# Shaping an antibody interface against ThiS

The target is the bacterial sulfur carrier protein ThiS: MKLTINGEDREVAGGTVLALLAELGLNPAATVVEHNHEIVERAAYQETALAEGDVLELVRIVGGG

The starting binder is an antibody Fv, made of heavy-chain and light-chain variable domains: VH: QVQLVQSGAEVKKPGSSVKVSCKASGGSISDDPISWVRQAPGQGLEWMGWIVLIIEYTNYAQKFQGRVIITADESSNTAYMELNSLKSEDTAVYYCAKLSIYQDSIDDFGDFEYKDIWGQGTMVTVSS VL: DIVLTQTPLSLPVSLGDQASISCRSSQSLLYSLGNTYLHWYLQKPGQSPKLLIYKASNRASGVPDRFSGSGSGTDFTLKISRVEAEDLGVYFCSQGDLYGTTTFGAGTKLELK

The predicted pose of the binder on its target:
């Protein structure tokens, strides 16, 4: 599956937003996801499906230690 | 520092249920996976399931599906594992563990570090 | 379910020996981005388990460099270049990504000869 992630094309396994974050090694609690120009709520990561050519912006949240 | 403190040992009869607590201090219960792992006397480790509260995600090992309920309460900063329909084979030490992910830069996908914190374990004895 | 097979189940050593522990997976653990979610834990006598190696070859924080992990696909190895007394205990391999299912090998007891 080919996605645009942070402005770069990438070949990934795909699936859900949660599966993508796991594949990329990103902590979902520390990551904000914009999927096709809409913010995905964290509670929706496991149910939000990805499609070929989707555009994602992934932003790390700098949290307290 | 982050610490996980579990509830005390329990003795149970077959057919009953047990609910073990795992309280975090120095960090949140909600933002990392909380795993439950058990170890029968003289045996290896057996994963039971995860909870990641902030994304409302639970996942159970198939062996325990239908008998285990893993929950968490953000206000008390405590995770729980409930095991129903207990059998003598369920006699074990039950551990909770918190797995944290560190990533120095978001630019290097797949370049991340794990850290773990384990509770002290809770002995559950199931006997008639 | 992915099955992890550890060998040997018991490994008697003298202090200062090199030790080698094998973990074989029933399925390839290589993911599309080259990550391998195979991990090693040490459980010392009377203690909780503790992460030793993550993603096949990365030492967890505070783990001495005498520990090394290697392998990919289905065959993995943990090596200790010179065993010290604090290294005695049971070693478990484990597989799992961040949010999927997890399995453990049966364990390898590292003990004095």
């Amino acid at each position: 599956m080919k996605l645009t992630i942070n402005g770069e094309d990438r070949e990934v396994a795909g699936g859900t937003v949660l599966a993508l974050l796991a594949e990329l090694g990103l902590n979902p609690a520390a990551t904000v996801v914009e999927h096709n120009h809409e913010i995905v709520e964290r509670a929706a990561y496991q149910e939000t499906a990805l499609a070929e050519g989707d555009v994602l912006e992934l932003v790390r949240i700098v949290g307290g230690g | 520092q982050v610490q996980l403190v579990q509830s005390g040992a329990e003795v149970k009869k077959p057919g009953s249920s047990v609910k073990v607590s795992c309280k975090a201090s120095g960090g949140s219960i909600s933002d990392d996976p909380i795993s439950w792992v058990r170890q029968a006397p003289g045996q290896g480790l057996e994963w039971m399931g995860w909870i990641v509260l902030i994304i409302e995600y639970t996942n159970y090992a198939q062996k325990f599906q239908g008998r285990v309920i893993i929950t968490a309460d953000e206000s008390s900063n405590t995770a729980y594992m409930e095991l129903n329909s207990l059998k003598s084979e369920d006699t074990a030490v039950y551990y909770c563990a918190k797995l944290s992910i560190y990533q120095d830069s978001i630019d290097d996908f797949g370049d991340f570090e794990y850290k773990d914190i384990w509770g002290q374990g809770t002995m559950v004895t199931v006997s008639s | 379910d992915i099955v992890l097979t550890q060998t040997p189940l018991s490994l008697p050593v003298s202090l200062g020996d090199q030790a080698s522990i094998s973990c074989r997976s029933s399925q390839s653990l290589l993911y599309s981005l080259g990550n391998t979610y195979l991990h090693w834990y040490l459980q010392k006598p009377g203690q909780s388990p503790k992460l030793l190696i993550y993603k096949a070859s990365n030492r967890a924080s505070g783990v001495p460099d005498r520990f090394s992990g290697s392998g990919s696909g289905t065959d993995f190895t943990l090596k200790i270049s010179r065993v010290e007394a604090e290294d005695l205990g049971v070693y478990f391999c484990s597989q799992g990504d961040l949010y999927g299912t997890t399995t453990f090998g049966a364990g390898t007891k590292l003990e004095l000869k």

The site on ThiS includes helical residues (Leu18, Ala22 to Leu24, Arg42, Ala43, Gln46), strand residues (Ile5, Arg10 to Val12, Leu58 to Arg60) and loop residues (Asn6, Ala13, Gly25 to Ala29). Numbering runs sequentially along each chain, not by an antibody scheme.

All structures and effects here come from computation and interface scoring, with no experiment behind them. Each design is compared with the working design, the best one so far. At first this is the starting antibody, which cannot be placed on ThiS with confidence.

## 1. Light-chain positions 31 and 60

Q: What happens on changing light-chain tyrosine 31 to arginine and alanine 60 to serine?

A: The modelled interface improves, and this becomes the working design. The antibody now has a credible placement, with Arg31 in CDR-L1 just brushing target Glu23. Ser60, in CDR-L2, makes no lasting contact. A positive charge near a glutamate may help, but this design cannot separate the two changes.

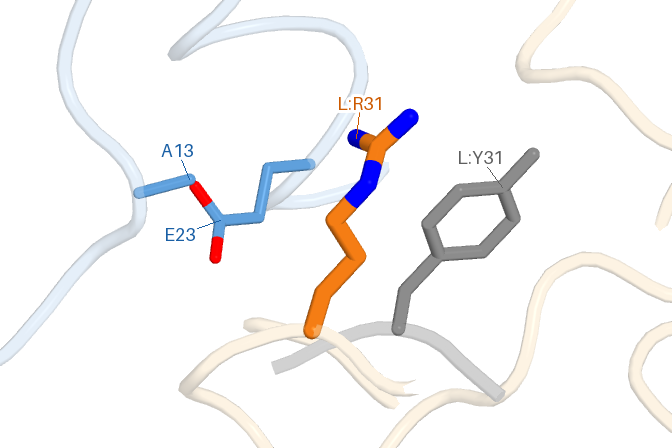
Light-chain tyrosine 31 to arginine, with the old side chain gray, the new one orange, and target Ala13 and Glu23 blue. Throughout, dashed lines are the polar contacts of just the one model drawn; the text follows the consensus of the predictions, so the two can differ.

## 2. Heavy-chain position 57

Q: What does changing heavy-chain tyrosine 57 to threonine do in CDR-H2?

A: The predicted effect is positive, and the change is kept. Tyrosine lies against target Leu18 and Gln46, while the smaller threonine reaches only Gln46. Hydrogen bonds also disappear, from the heavy-chain Glu56 backbone to target Gln46 and from light-chain Ser32 to target Glu23 and the Glu11 backbone. These losses leave the gain unexplained.

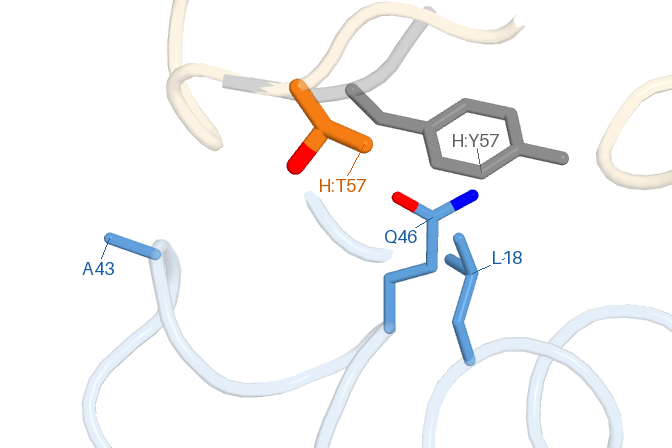
Heavy-chain tyrosine 57 to threonine, beside target Leu18, Ala43 and Gln46.

## 3. Heavy-chain position 109

Q: How does the design fare with heavy-chain phenylalanine 109 changed to arginine?

A: It is far inferior by the score. In CDR-H3, the phenylalanine ring rests against target Ile5, Arg10 and Leu24, whereas arginine finds no steady partner. The antibody shifts, making new contacts with target Gly25 and Asn27 but breaking hydrogen bonds from heavy-chain Asp32 to Asn27 and heavy-chain Gly110 to Leu24. A positive charge probably suits neither the hydrophobic residues nor the neighbouring target arginine.

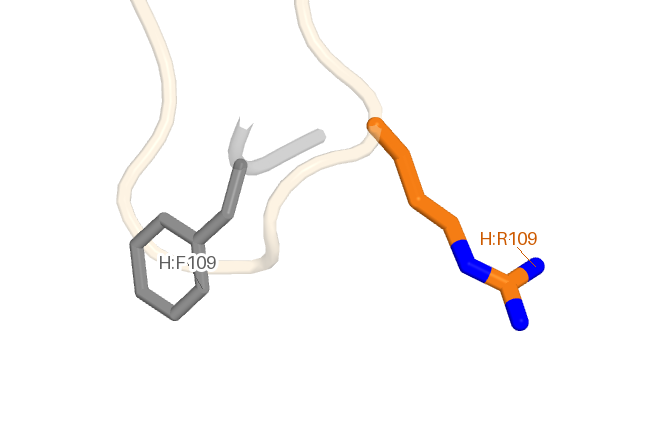
Heavy-chain phenylalanine 109 to arginine, with the old binder laid onto the new pose and no target residue near enough to draw.

## 4. Heavy-chain position 109 and light-chain position 33

Q: What follows from changing heavy-chain phenylalanine 109 to proline and light-chain leucine 33 to glycine?

A: The modelled interface deteriorates sharply, and no reliable placement remains. In the working design both residues touch target Leu24, and Leu33 in CDR-L1 also meets Glu23. The pair removes much nonpolar surface and alters the flexibility of two loops, so either change could be responsible.

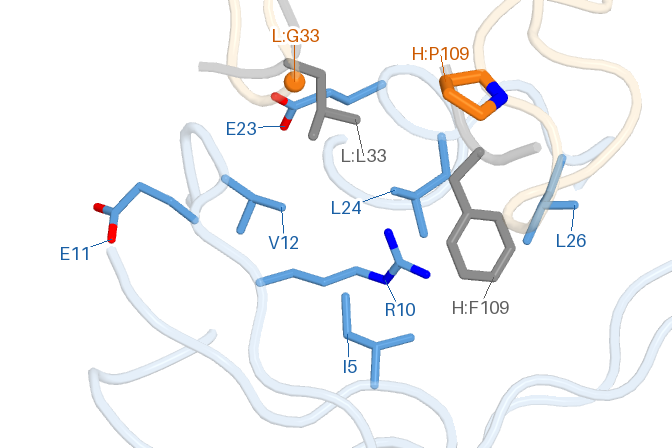
Heavy-chain phenylalanine 109 to proline and light-chain leucine 33 to glycine, laid onto the earlier pose near target Ile5, Arg10, Glu23 and Leu24.

## 5. Heavy-chain position 56 and light-chain position 31

Q: What about heavy-chain glutamate 56 to aspartate, together with light-chain arginine 31 to tyrosine?

A: The predicted effect is strongly negative. Glu56 in CDR-H2 sits against target Ala43, which the shorter aspartate only grazes. Tyr31 loses the arginine's faint contacts with target Ala13 and Glu23, although light-chain Ser32 gains a hydrogen bond to Glu23. Lost reach and lost charge may both contribute.

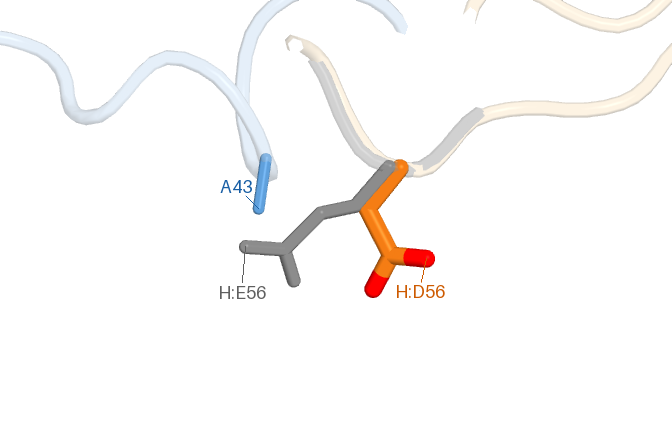
Heavy-chain glutamate 56 to aspartate, beside target Ala43.

## 6. Light-chain position 37

Q: What is the effect of changing light-chain tyrosine 37 to lysine?

A: The design is far inferior by the score, and its placement becomes uncertain. Tyr37 in CDR-L1 only skims target Ala22 and Glu23, too little contact to explain such a drop. Its ring may support the surrounding loops in a way a flexible, charged lysine cannot.

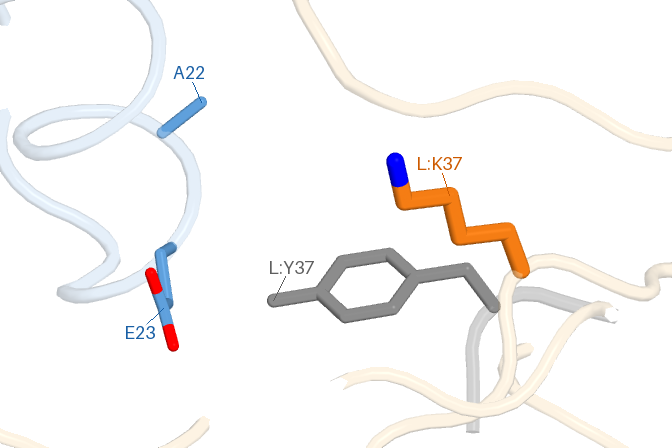
Light-chain tyrosine 37 to lysine, near target Ala22 and Glu23.

## 7. Heavy-chain position 112

Q: How does the interface respond to changing heavy-chain phenylalanine 112 to valine?

A: The modelled interface deteriorates severely, leaving no trustworthy pose. Phe112 in CDR-H3 covers target Leu24 and Gly25. Glycine has no side chain, so a flat ring can lie close to its backbone. Valine is hydrophobic too, but is probably too short to cover this surface.

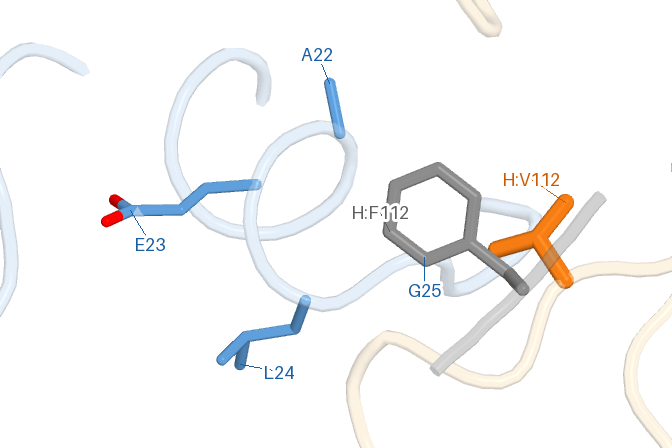
Heavy-chain phenylalanine 112 to valine, beside target Ala22 to Gly25.

## 8. Heavy-chain position 112

Q: And if heavy-chain phenylalanine 112 is changed to glutamate?

A: The predicted effect is again strongly negative, with no dependable placement. Glutamate is longer than valine, but it offers a charge where the ring offers a broad nonpolar face. Burying that charge against target Leu24 and Gly25 would likely be costly.

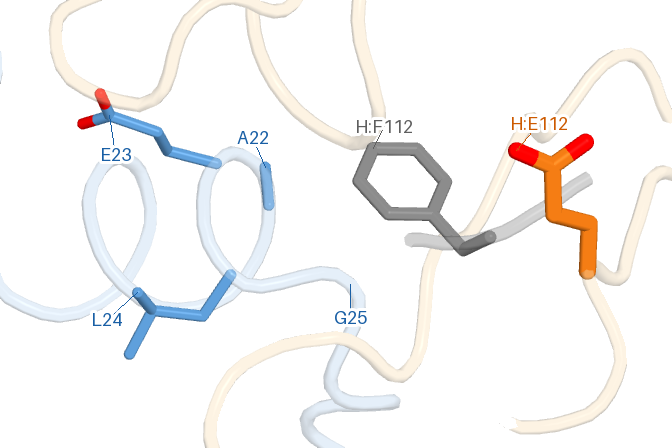
Heavy-chain phenylalanine 112 to glutamate, laid onto the earlier pose beside target Ala22 to Gly25.

## 9. Light-chain position 33

Q: What does light-chain leucine 33 to glycine do by itself?

A: The modelled interface deteriorates greatly, and the antibody has no convincing position. Glycine removes the side chain that lies against target Glu23 and Leu24, and may also loosen CDR-L1. This change alone is enough for a loss like that in design 4, so the proline there cannot be judged.

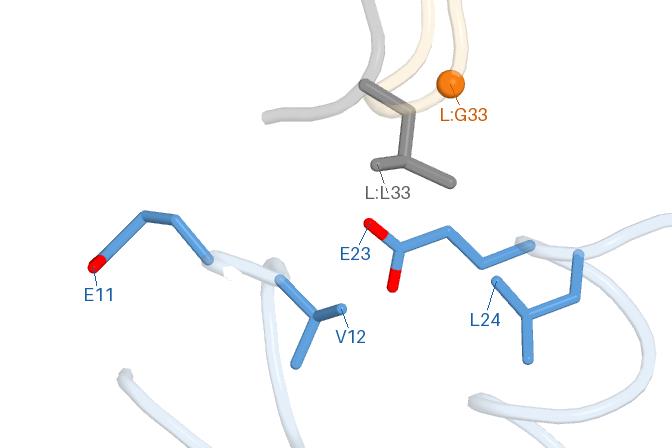
Light-chain leucine 33 to glycine, near target Glu11, Val12, Glu23 and Leu24.

## 10. Heavy-chain positions 32 and 112

Q: What results from changing heavy-chain aspartate 32 to tyrosine and phenylalanine 112 to leucine?

A: By the score this design is far inferior, and it cannot be placed reliably. The pair removes the CDR-H1 carboxylate that hydrogen-bonds to target Asn27 and the ring over Leu24 and Gly25. The result fits a need for an aromatic residue at 112, but the share of each change is unknown.

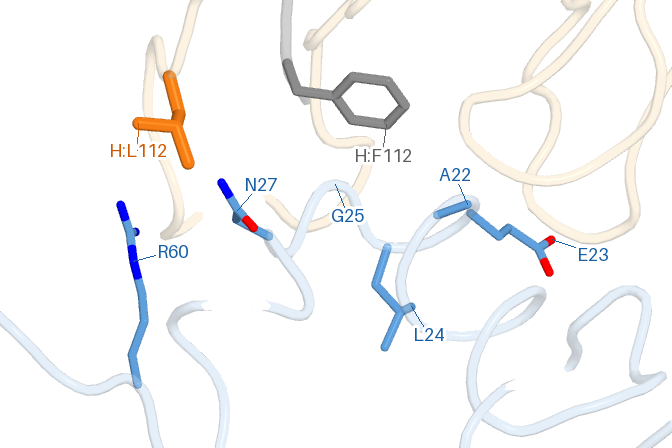
Heavy-chain phenylalanine 112 to leucine, laid onto the earlier pose near target Leu24, Gly25 and Asn27.

## 11. Light-chain position 31

Q: How does light-chain arginine 31 to tyrosine fare alone?

A: The predicted effect is negative. The faint contacts with target Ala13 and Glu23 vanish, and new hydrogen bonds to Glu23 from light-chain Ser32 and Tyr37 do not compensate. Arginine therefore seems useful, perhaps through charge attraction. The drop is smaller than in design 5, suggesting that heavy-chain Asp56 adds a cost there.

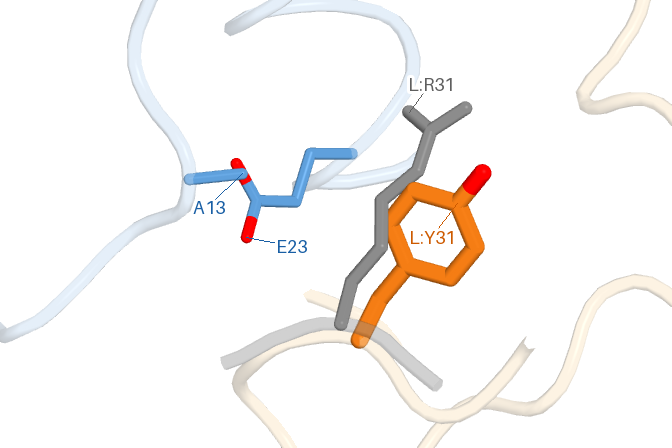
Light-chain arginine 31 to tyrosine, near target Ala13 and Glu23.

## 12. Light-chain position 99

Q: What comes of changing light-chain tyrosine 99 to histidine?

A: The modelled interface deteriorates. Tyr99 in CDR-L3 nestles against target Leu18, Ala22 and Pro28, but histidine holds no stable contact. As the pose shifts, heavy-chain Tyr102 meets target Gly25 to Asn27, while heavy-chain Phe109 leaves Ile5 and Arg10. The smaller, more polar ring probably fits this nonpolar patch less well.

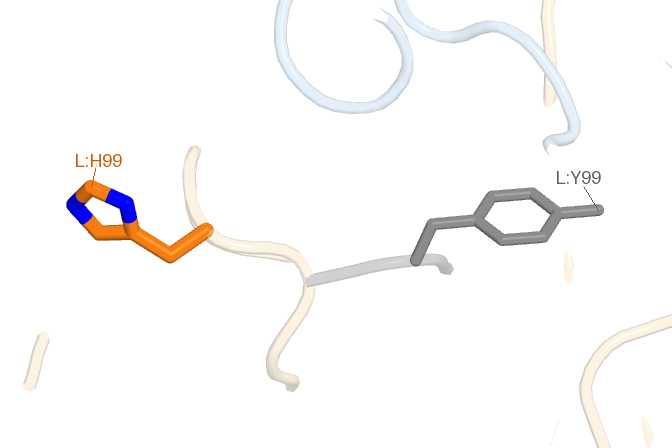
Light-chain tyrosine 99 to histidine, with the old binder laid onto the new pose and no target residue within drawing range.

## 13. Light-chain position 97

Q: Where does light-chain aspartate 97 to glycine leave the design?

A: It is far inferior by the score, with its placement in doubt. Asp97 in CDR-L3 rests against target Ala22, a modest contact that hardly accounts for the loss. Glycine may leave the loop too flexible to present neighbouring Tyr99.

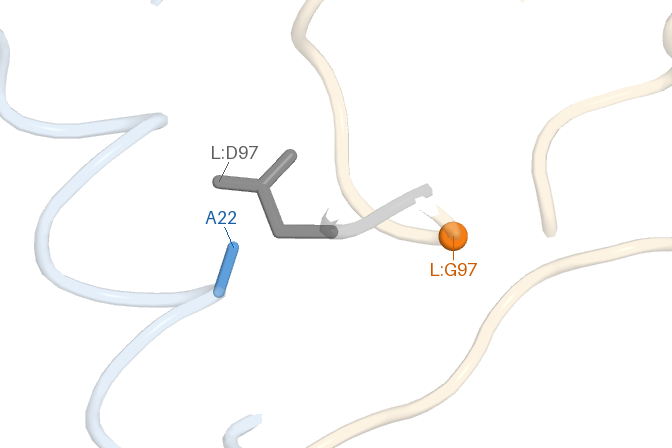
Light-chain aspartate 97 to glycine, laid onto the earlier pose beside target Ala22.

## 14. Heavy-chain position 104

Q: What happens when heavy-chain aspartate 104 is changed to glycine?

A: The modelled interface improves, giving a new working design. Asp104 in CDR-H3 has no consistent target contact, whereas glycine lightly touches target Gly25 and Arg60. With no side chain and more backbone freedom, it may let the loop settle closer.

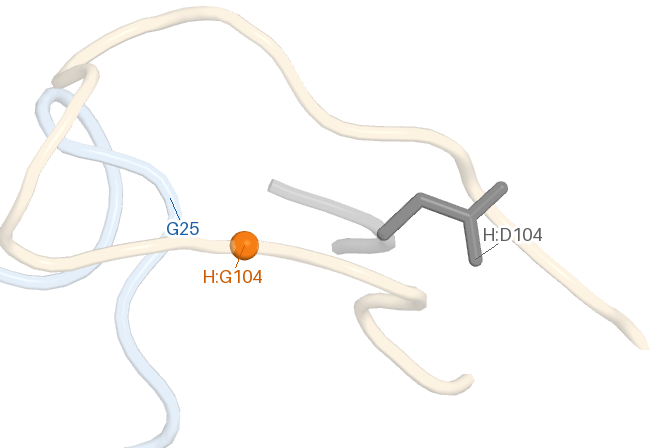
Heavy-chain aspartate 104 to glycine, with the old binder laid onto the new pose near target Gly25.

## 15. Heavy-chain position 31

Q: What does changing heavy-chain aspartate 31 to tyrosine do in CDR-H1?

A: This design is superior by the score and becomes the working design. Tyr31 keeps the contact with target Ala29 and adds a hydrogen bond from its own backbone to Asn27. Heavy-chain Ile55 also trades contact with target Leu18 for Ala29. An uncharged ring may sit more comfortably against alanine, bringing the backbone into bonding range.

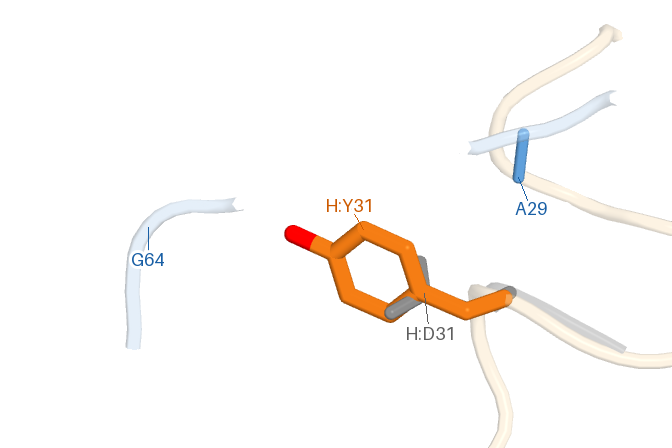
Heavy-chain aspartate 31 to tyrosine, near target Ala29 and Gly64.

## 16. Heavy-chain position 104

Q: What is the result of changing heavy-chain glycine 104 to tyrosine?

A: The predicted effect is negative. In the current working design, the Gly104 backbone hydrogen-bonds to target Arg60. Tyrosine only brushes that residue, and a new contact between heavy-chain Ile106 and Arg60 does not make up the difference. Since glycine also outscores aspartate, a side chain here probably hinders the backbone's approach.

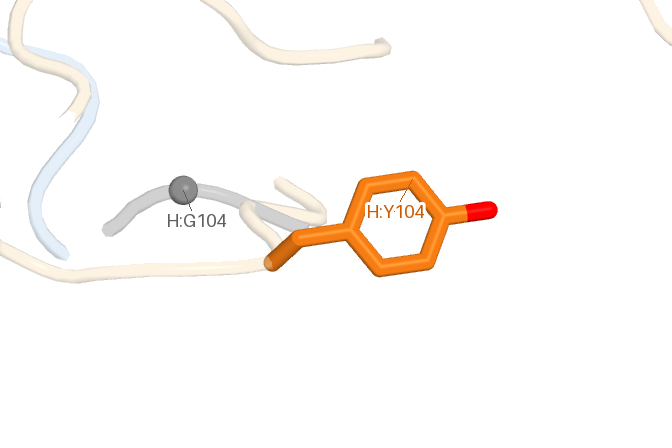
Heavy-chain glycine 104 to tyrosine, with the old binder laid onto the new pose and no target residue close enough to show.

## 17. Heavy-chain positions 55 and 106

Q: What follows from changing heavy-chain isoleucine 55 to glycine and isoleucine 106 to valine?

A: The modelled interface deteriorates sharply, and no credible pose is found. Ile55 in CDR-H2 lies against target Pro28, Ala29 and Arg42, and Ile106 in CDR-H3 against Leu58 and Val59. Glycine removes a whole side chain and valine only one carbon, making position 55 the likelier cause, but neither change is tested alone.

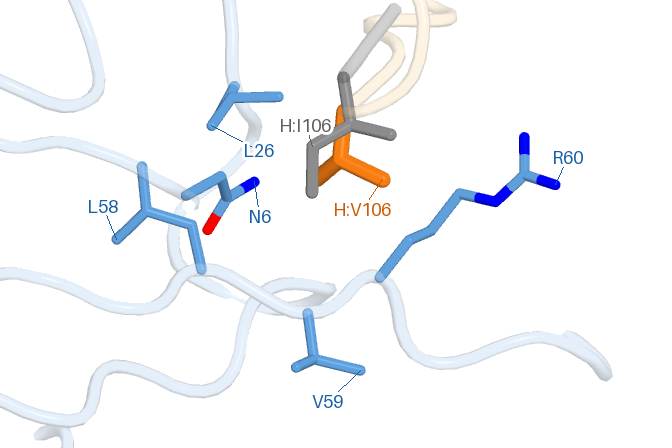
Heavy-chain isoleucine 106 to valine, near target Leu58, Val59 and Arg60.

## The resulting antibody

The best overall is design 15, which is far superior to the start by the score and has a confidently predicted interface. It carries light-chain Arg31 and Ser60 and heavy-chain Tyr31, Thr57 and Gly104.

Its sequence is: VH: QVQLVQSGAEVKKPGSSVKVSCKASGGSISYDPISWVRQAPGQGLEWMGWIVLIIETTNYAQKFQGRVIITADESSNTAYMELNSLKSEDTAVYYCAKLSIYQGSIDDFGDFEYKDIWGQGTMVTVSS VL: DIVLTQTPLSLPVSLGDQASISCRSSQSLLRSLGNTYLHWYLQKPGQSPKLLIYKASNRSSGVPDRFSGSGSGTDFTLKISRVEAEDLGVYFCSQGDLYGTTTFGAGTKLELK

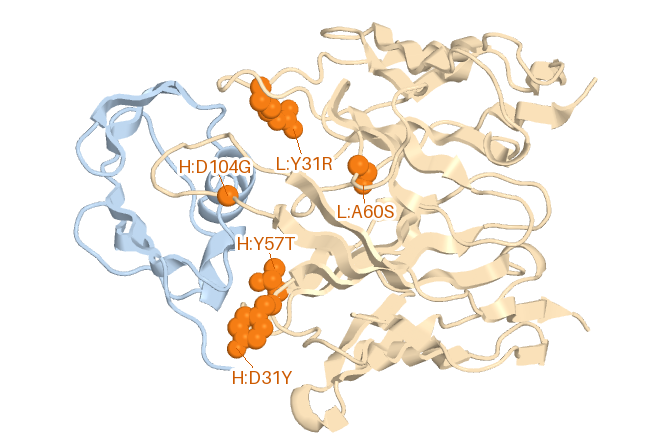
The final complex, with the target pale blue, the binder pale orange and side chains that differ from the start shown as orange spheres.

## What ThiS wants from a binder

The predictions favor hydrophobic cover around target Leu24 and Gly25, supplied by the rings of heavy-chain Phe109 and Phe112 and by light-chain Leu33. They also favor light-chain Tyr99 against target Leu18, Ala22 and Pro28. Heavy-chain Ile55 and Ile106 extend the nonpolar contact, although their separate importance is unresolved.

Around this core, the modelled interface has hydrogen bonds from heavy-chain Tyr31 and Asp32 to target Asn27, and from the heavy-chain Gly110 and Gly104 backbones to target Leu24 and Arg60. Glycine is the preferred residue of those tried at heavy-chain 104. Threonine outscores tyrosine at heavy-chain 57, tyrosine outscores aspartate at heavy-chain 31, and arginine outscores tyrosine at light-chain 31, near target Glu23.

The predictions argue against charging or shrinking the core side chains and, less directly, against shortening heavy-chain Glu56. They also favor keeping light-chain Tyr37 and Asp97, whose modest contacts understate the predicted cost of replacing them.